Interviewer: How does a nanobody grip a surface of strands where acidic and basic side chains sit among hydrophobic patches and exposed backbone? That is the problem posed by the bacterial protein Invasion associated locus B.

The target sequence is: MSESLMRTRLLTLAAAIAIATMTAAQAQKPAVQQPATSAATLPNGASSVNETFGDWTVDCRIIERRKQCLLSQAQGNKETGRRVYAIELNPPAGGKTEGTILMPFGLNLDAGAVLKLDDKDLGKGLRFSTCVPQGCLLPVSFPAAATDAMRKGKKLVVASLNLSNGEAVTFNVSLNGFGPALARTGELAK

The starting nanobody is: EVQLVESGGGVVQPGRSLRLSCAASGFTFSRYGMHWVRQAPGKGLEWIGNIEFGGGKNYNPSLKSLVTISRDDSTNTLYLQMNSLRAEDTAIYYCARDRSQFYPFAYWGKGTLVTVSS

Computed backbone of the complex, before any changes:
Amino acid sequence: MSESLMRTRLLTLAAAIAIATMTAAQAQKPAVQQPATSAATLPNGASSVNETFGDWTVDCRIIERRKQCLLSQAQGNKETGRRVYAIELNPPAGGKTEGTILMPFGLNLDAGAVLKLDDKDLGKGLRFSTCVPQGCLLPVSFPAAATDAMRKGKKLVVASLNLSNGEAVTFNVSLNGFGPALARTGELAK
Amino acid sequence: EVQLVESGGGVVQPGRSLRLSCAASGFTFSRYGMHWVRQAPGKGLEWIGNIEFGGGKNYNPSLKSLVTISRDDSTNTLYLQMNSLRAEDTAIYYCARDRSQFYPFAYWGKGTLVTVSS
Repeated sequence: MSESLMRTRLLTLAAAIAIATMTAAQAQKPAVQQPATSAATLPNGASSVNETFGDWTVDCRIIERRKQCLLSQAQGNKETGRRVYAIELNPPAGGKTEGTILMPFGLNLDAGAVLKLDDKDLGKGLRFSTCVPQGCLLPVSFPAAATDAMRKGKKLVVASLNLSNGEAVTFNVSLNGFGPALARTGELAK
Repeated sequence: EVQLVESGGGVVQPGRSLRLSCAASGFTFSRYGMHWVRQAPGKGLEWIGNIEFGGGKNYNPSLKSLVTISRDDSTNTLYLQMNSLRAEDTAIYYCARDRSQFYPFAYWGKGTLVTVSS
């Protein structure tokens, strides 16, 4: 099989749950309904949407009656034509925006990575989860305070170490268009 | 609406060459990697190769000497050049776009039939 087919393994890891809905005792009231339709729709009845905001892309599709939206950016090497890094974020949910950064091979994975927003640390360090044929995966989870700061920032720096020589390796993720793209992703995902 | 439309298929004699096209619309073509995949009668899907958004290419090793993938971002078109065609190259040829940099084939064209026969 081809290298591209190996990419199919990255399913969502959904998450979580937290329920404990209370009190159903009085909830047996007759609800006259609203159609609680979860009919997944996109604007103008489209089955897919792809929109660009600065350096960010919002892509949504309807598959098997479910809506899937993604906010992303990638950068390539002009000389090789290959991807250097990518970042993909799910729509905001539960006060968080979760996703993954795809980092190139050759990094010291035990050392992890740190994020800086315009030269200021954006939290604690991050740990790599695994590597796939496209690179090594760095899970991220941004609370609302972090994404609010990113809406006002210029770049998000991902810093790690080169394995072979121990030198710092940084990737600059542009935040040009991030705010509008994040808002649009959340809007389309509803 | 994301759309991919293949063209250029048809009947061709063994030993000849053929170039297929895939017209893309509804997305920023220059930001996505693209693939060619084929399916011979009665067989499963066979990946031919891809071209990344920056132009880097990867090929199925068994087809590497017979095919060339290229793209033209100014016309939103993906190409497959096939040389020295054989009867076993008879198949429906599809182009496909990844969903993202992490996820595989999410959007497919309808395919174009290539028949190699004398």

Designer: It spreads the work across three loops. Numbering each chain sequentially, CDR1 lies along target Asn50 to Thr57, CDR2 meets target Ala74 to Arg83, and CDR3 reaches target Asp59, Arg61 and Glu88. All structures and outcomes here are computed predictions, with no binding measurements behind them. Each design is made from and compared with the template, the best design so far.

Interviewer: What's the effect of Phe27Tyr + Asn58Arg on binding?

Designer: Negative, as predicted, so the start remains the template. Either ring at binder position 27 rests against target Asn50. In CDR2, Asn58 hydrogen-bonds to target Arg82, whereas Arg58 finds no lasting partner and the binder shifts. Repulsion between the arginines is plausible, though neither change is isolated.

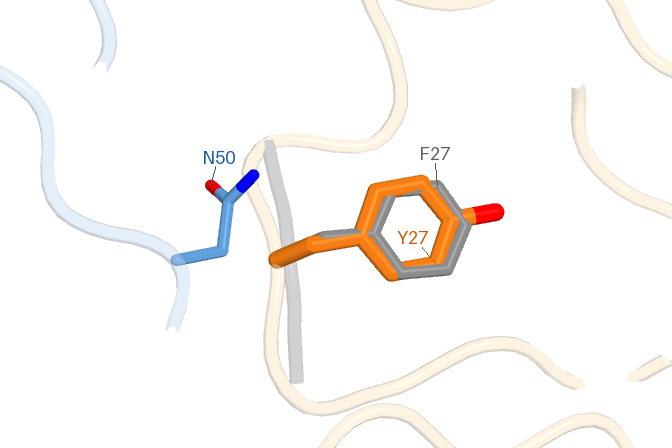
Phe27Tyr beside target Asn50, with the old side chain gray, the new one orange and target residues blue. Only one of the repeated predictions is pictured each time, with dashes for its possible hydrogen bonds; a bond that most other predictions lack is treated as absent in the text.

Interviewer: Can you tell me whether Gly54Ala improves or worsens binding?

Designer: It greatly improves predicted binding and becomes the template. Gly54 in CDR2 only grazes target Gly81, while alanine sits against both Gly76 and Gly81. Glycines leave backbone exposed, and the added methyl probably fills the space over them. The binder resettles, its Arg31 gaining a hydrogen bond to the backbone of target Trp56 while its Gln101 and Tyr107 lose hydrogen bonds.

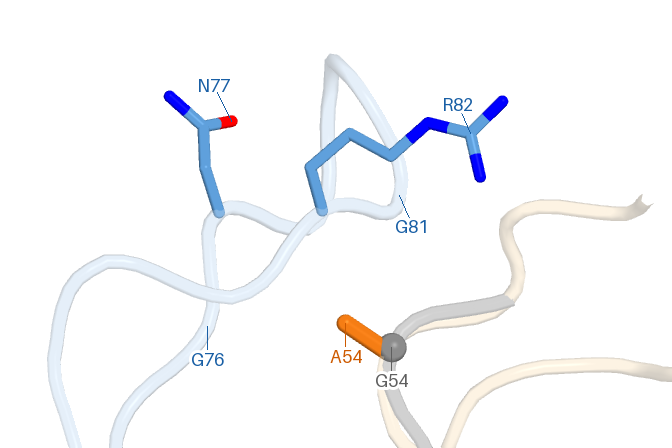
Gly54Ala near target Gly76 and Gly81, with the old binder laid onto the new pose.

Interviewer: Does Gln101Ala reduce affinity for the target?

Designer: No, predicted affinity seems steady, and the template stays. Gln101 in CDR3 touches target Ala74, Arg83 and Ala86 and hydrogen-bonds to Arg83. Of these, alanine keeps only the packing against Arg83, but its backbone bonds to target Glu88, and binder Tyr107 regains its bond to target Asp59. The gains may offset the losses.

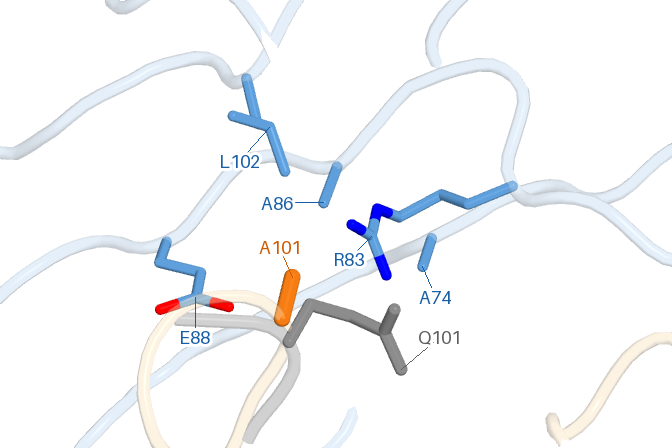
Gln101Ala among target Ala74, Arg83, Ala86 and Glu88.

Interviewer: What's the effect of Arg99Phe?

Designer: Neutral in the model, so it is not kept. Arg99 in CDR3 forms a salt bridge with target Asp59 and bonds to the backbone of Gln68, but sits near the target's positive Arg61. Phenylalanine lies across those residues, Cys69 and Leu70. Broader packing and less repulsion may just repay the lost polar bonds.

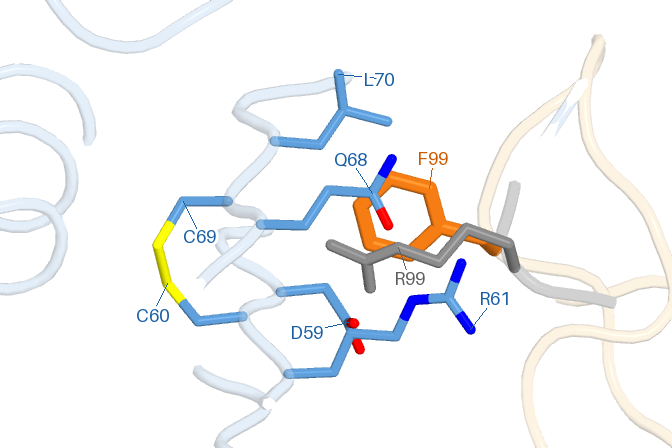
Arg99Phe against target Asp59, Arg61, Gln68, Cys69 and Leu70.

Interviewer: Does Gly55Tyr + Ser100Ala + Phe105Ser improve or worsen binding?

Designer: It worsens predicted binding. Ala100 lacks the hydroxyl that bonds to target Glu88, and in the shifted pose binder Arg99 loses its salt bridge. Tyr55, like glycine, only skims target Gly81, and binder position 105 has no stable contact either way. The polar losses in CDR3 may be the cost.

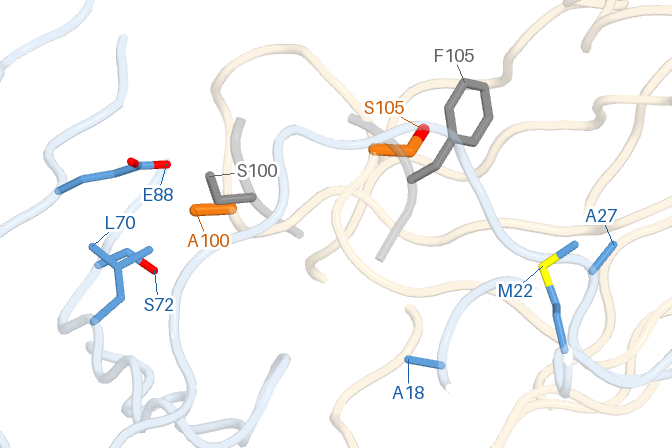
Ser100Ala + Phe105Ser with target residues including Leu70, Ser72 and Glu88.

Interviewer: Does Asn58Asp + Tyr103Ile + Ala106Gly reduce affinity?

Designer: No, predicted affinity increases, and all three enter the template. Asn58 is by now only brushing target Arg82, whereas aspartate forms a salt bridge with it. In CDR3, Gly106 makes a backbone hydrogen bond to target Arg61, and Ile103 gives up a marginal contact with target Glu88. Charge pairing and backbone freedom could both contribute.

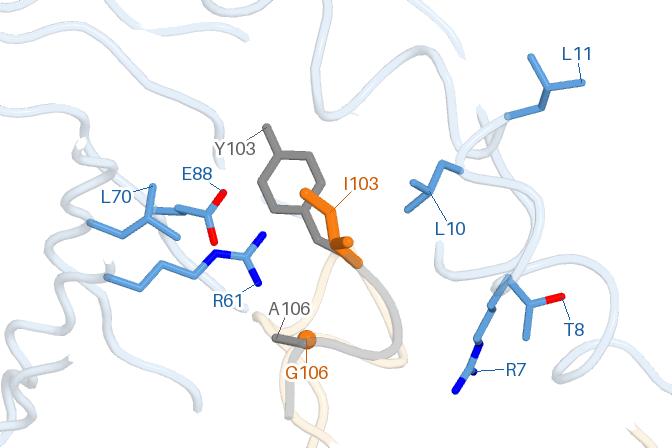
Tyr103Ile + Ala106Gly with target residues including Arg61, Leu70 and Glu88.

Interviewer: What does Phe27Ile + Phe53Pro + Asp58Glu do to binding?

Designer: The predicted effect is strongly negative. The binder cannot be placed reliably, so there are no new contacts to interpret. In the template, Phe27 leans on target Asn50, Asp58 pairs with target Arg82, and Phe53 covers target Ala74, Gln75, Gly76 and Arg83. Proline removes that aromatic ring and may distort CDR2, but the blame cannot be divided.

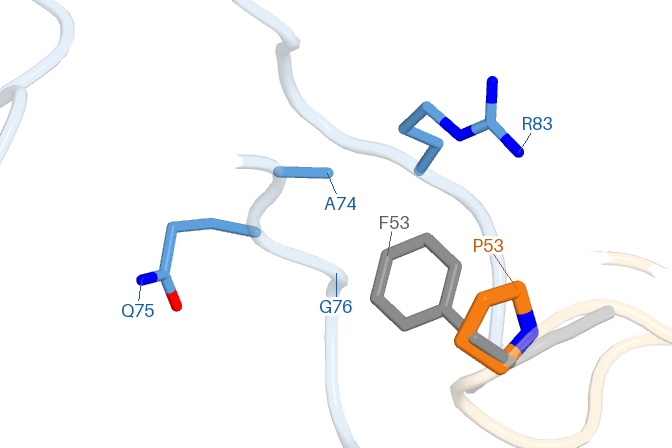
Phe53Pro with target Ala74, Gln75, Gly76 and Arg83.

Interviewer: Is binding better or worse with Ser100Arg?

Designer: Worse, by prediction. Serine's hydrogen bond to target Glu88 gives way to packing against Leu70 and Glu88, with no salt bridge despite the opposite charges. Next door, binder Arg99 loses its bridge to target Asp59. The long side chain seems to disturb its neighbour.

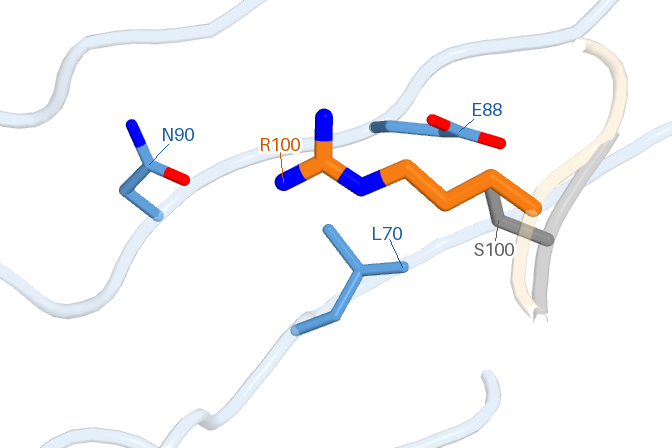
Ser100Arg near target Leu70, Glu88 and Asn90.

Interviewer: Does Gly56Ala + Arg99Phe + Phe102Ile reduce affinity?

Designer: No, computed affinity holds about level, and the template is unchanged. Ala56 keeps the backbone bond to target Gly81 and adds packing there, while Phe99 again trades polar bonds for packing. Ile102 meets the same target residues as phenylalanine, including Thr100, Leu102 and Leu137, suggesting that this patch accepts another hydrophobic shape.

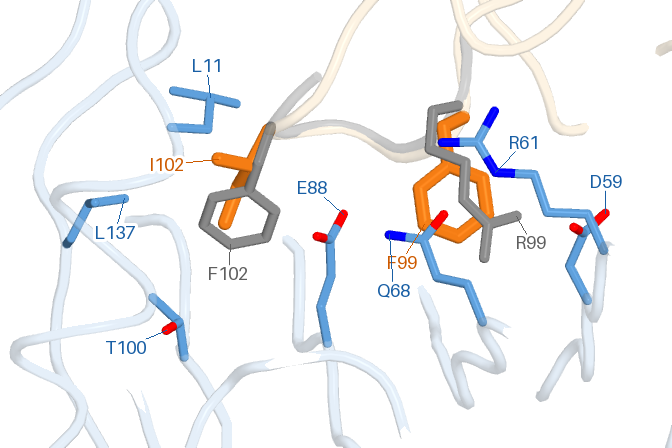
Phe102Ile + Arg99Phe with target Asp59, Arg61, Gln68, Glu88, Thr100 and Leu137.

Interviewer: What's the effect of Asp58Arg + Pro104Gly?

Designer: Strongly negative in the prediction. The salt bridge to target Arg82 is replaced by two positive charges side by side, the pose moves, and binder Glu52 loses its own bridge to that arginine. Charge reversal is the likely cause. Binder position 104 has no lasting target contact, although glycine there could loosen CDR3.

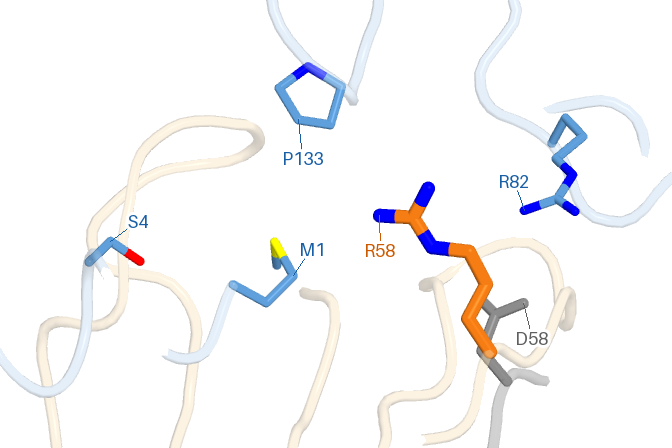
Asp58Arg with target residues including Arg82 and Pro133.

Interviewer: Can you tell me whether Tyr32Leu + Tyr107Asn improves or worsens binding?

Designer: It worsens modelled binding. Leu32 in CDR1 cannot make tyrosine's hydrogen bond to target Asn50. Tyr107 in CDR3 lies against target Ser48 and Arg61 and bonds to Asp59, while asparagine scarcely reaches Ser48. Both sites seem to use tyrosine's length and hydroxyl.

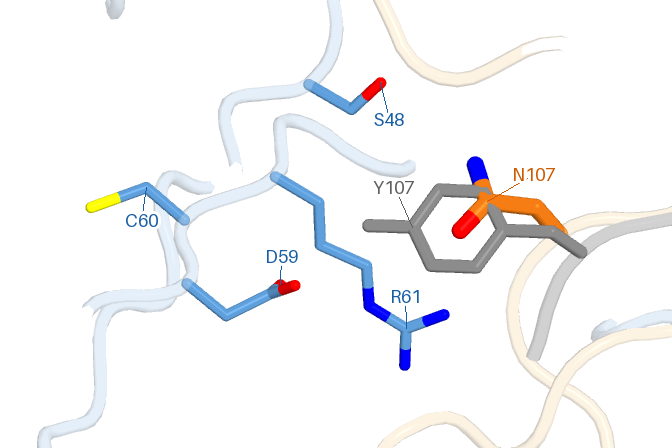
Tyr107Asn near target Ser48, Asp59 and Arg61.

Interviewer: Does Asp58Ala + Tyr107Trp reduce affinity?

Designer: Yes, affinity is expected to fall. Ala58 cannot pair with target Arg82, and binder Glu52 loses its salt bridge there too. Trp107 still touches target Ser48 but gives up the contact with Arg61 and the bond to Asp59. Either change could account for the drop.

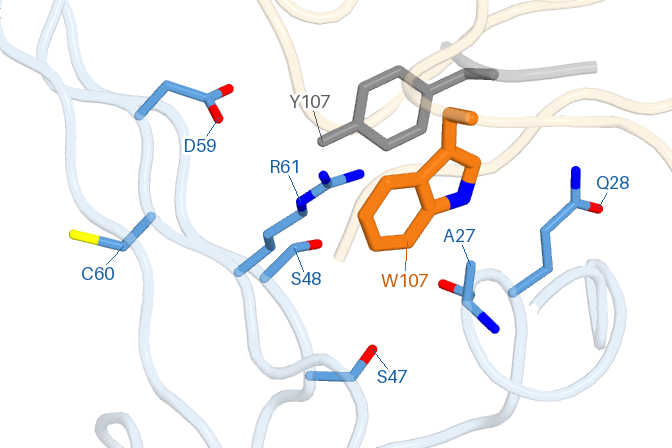
Tyr107Trp with target residues including Ser48, Asp59 and Arg61.

Interviewer: What's the effect of Arg99Phe + Gln101Ala?

Designer: Positive, the model predicts, and both join the template. Phe99 exchanges arginine's salt bridge and like-charge neighbour for packing across target Asp59, Arg61, Gln68, Cys69 and Leu70. Ala101 leaves target Arg83, touches target Leu102 and bonds through its backbone to target Glu88 and Gln134, while binder Ser100 loses its bond to Glu88. Each change alone is neutral on an earlier template, so together they may let CDR3 reseat, though the intervening changes could also matter.

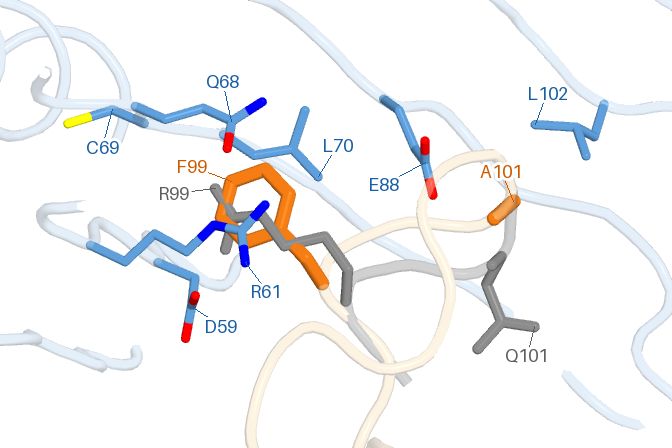
Arg99Phe + Gln101Ala with target Asp59, Arg61, Leu70, Glu88 and Leu102.

Interviewer: Does Arg31Phe + Gly106Asp improve or worsen binding?

Designer: It sharply worsens predicted binding. Arg31 in CDR1 hydrogen-bonds to target Thr57 and the backbone of target Gly54 and Trp56. Phenylalanine has no side-chain donors and merely rests on target Thr52. Asp106 replaces a backbone bond to target Arg61 with a salt bridge, but approaches the target's negative Asp59. Lost bonds and repulsion may both count.

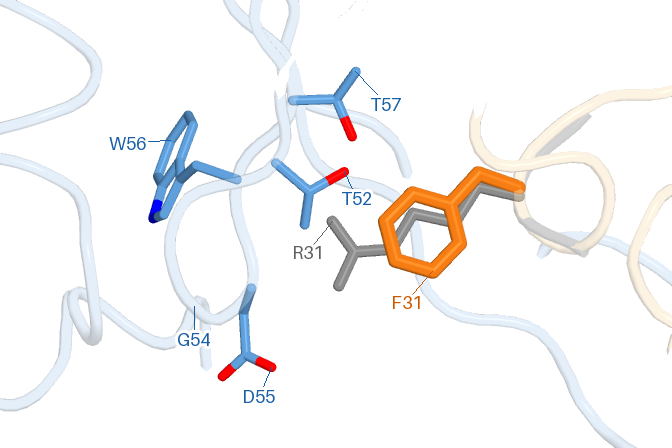
Arg31Phe beside target Thr52, Gly54, Asp55, Trp56 and Thr57.

Interviewer: Does Gly33Asp reduce affinity?

Designer: No, modelled affinity seems steady, so the template stands. Gly33 in CDR1 has no regular partner, and aspartate adds a salt bridge to target Arg83, while binder Ala101 slips off target Leu102. The cost of stripping water from the charges may cancel the gain.

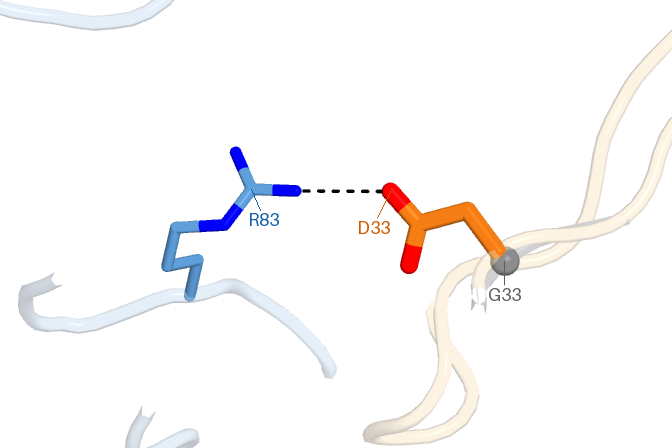
Gly33Asp and target Arg83, with the old binder laid onto the new pose.

Interviewer: What's the effect of Phe53Asp + Arg97Lys + Phe105Trp?

Designer: Negative, as computed. Asp53 loses the ring's whole footprint on target Ala74 to Gly76 and Arg83. Lys97 preserves the salt bridge to target Asp59, and Trp105 picks up a contact with target Leu13. The missing CDR2 packing is the likeliest explanation, though it is not isolated.

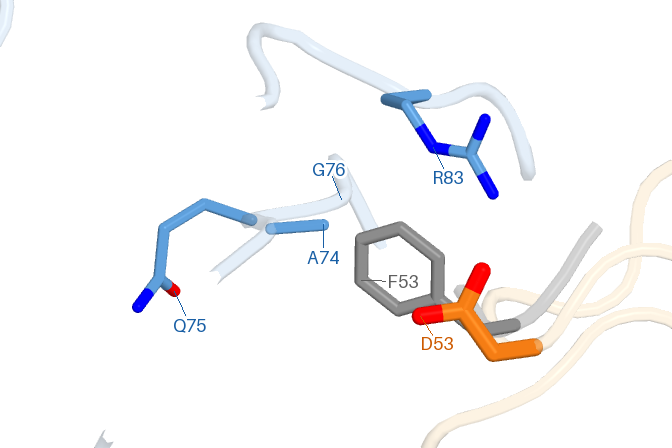
Phe53Asp near target Ala74, Gln75, Gly76 and Arg83.

Interviewer: Can you tell me whether Tyr32His + Phe53Thr improves or worsens binding?

Designer: It is predicted to worsen it. His32 only brushes target Asn50 and Thr57, where tyrosine bonds to the first and presses against the second. Thr53 keeps no hold on the patch that phenylalanine covers, and the binder shifts. Both replacements are probably too short.

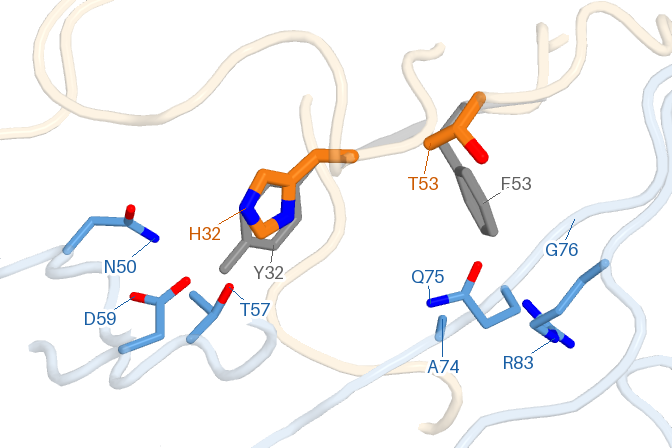
Tyr32His + Phe53Thr with target Asn50, Thr57, Ala74, Gly76 and Arg83.

Interviewer: Which design comes out best overall?

Designer: The one carrying Gly54Ala + Asn58Asp + Arg99Phe + Gln101Ala + Tyr103Ile + Ala106Gly. It is predicted to bind far better than the start, with a confidently modelled interface.

Its sequence is: EVQLVESGGGVVQPGRSLRLSCAASGFTFSRYGMHWVRQAPGKGLEWIGNIEFAGGKDYNPSLKSLVTISRDDSTNTLYLQMNSLRAEDTAIYYCARDFSAFIPFGYWGKGTLVTVSS

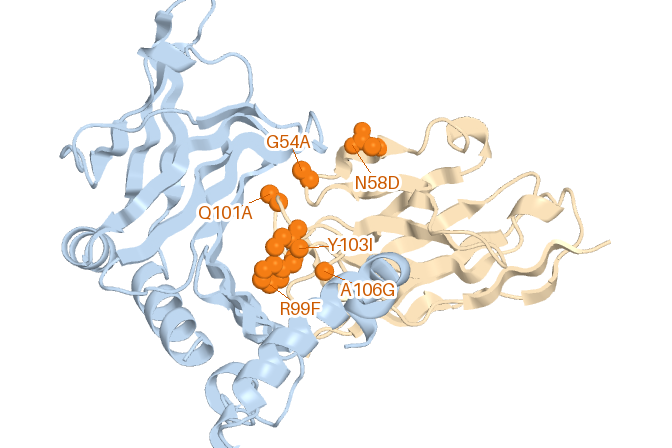
The whole final complex, with the target pale blue, the binder pale orange and side chains that differ from the start as orange spheres.

Interviewer: So what does this target want from a binder?

Designer: In CDR2, the predictions favor phenylalanine at 53 and alanine at 54 over the surface around target Gly76, with aspartate at 58 facing target Arg82. Alanine at 54 is the clearest single gain; the other two preferences rest on combined changes. In CDR1, they favor Arg31 and Tyr32, which hydrogen-bond along target Asn50 to Thr57.

In CDR3, they favor a positive charge at 97 for target Asp59, phenylalanine at 99 together with alanine at 101, a hydrophobic side chain at 102, glycine at 106 and tyrosine at 107. They disfavor arginine at 58 or 100, and designs that give up the aromatic ring at 53 or the hydrogen bonds at 31, 32 and 107. With opposite charges so close together on this target, an added salt bridge is no assurance of better predicted binding, so a new charge should suit all its neighbours and leave the surrounding packing intact.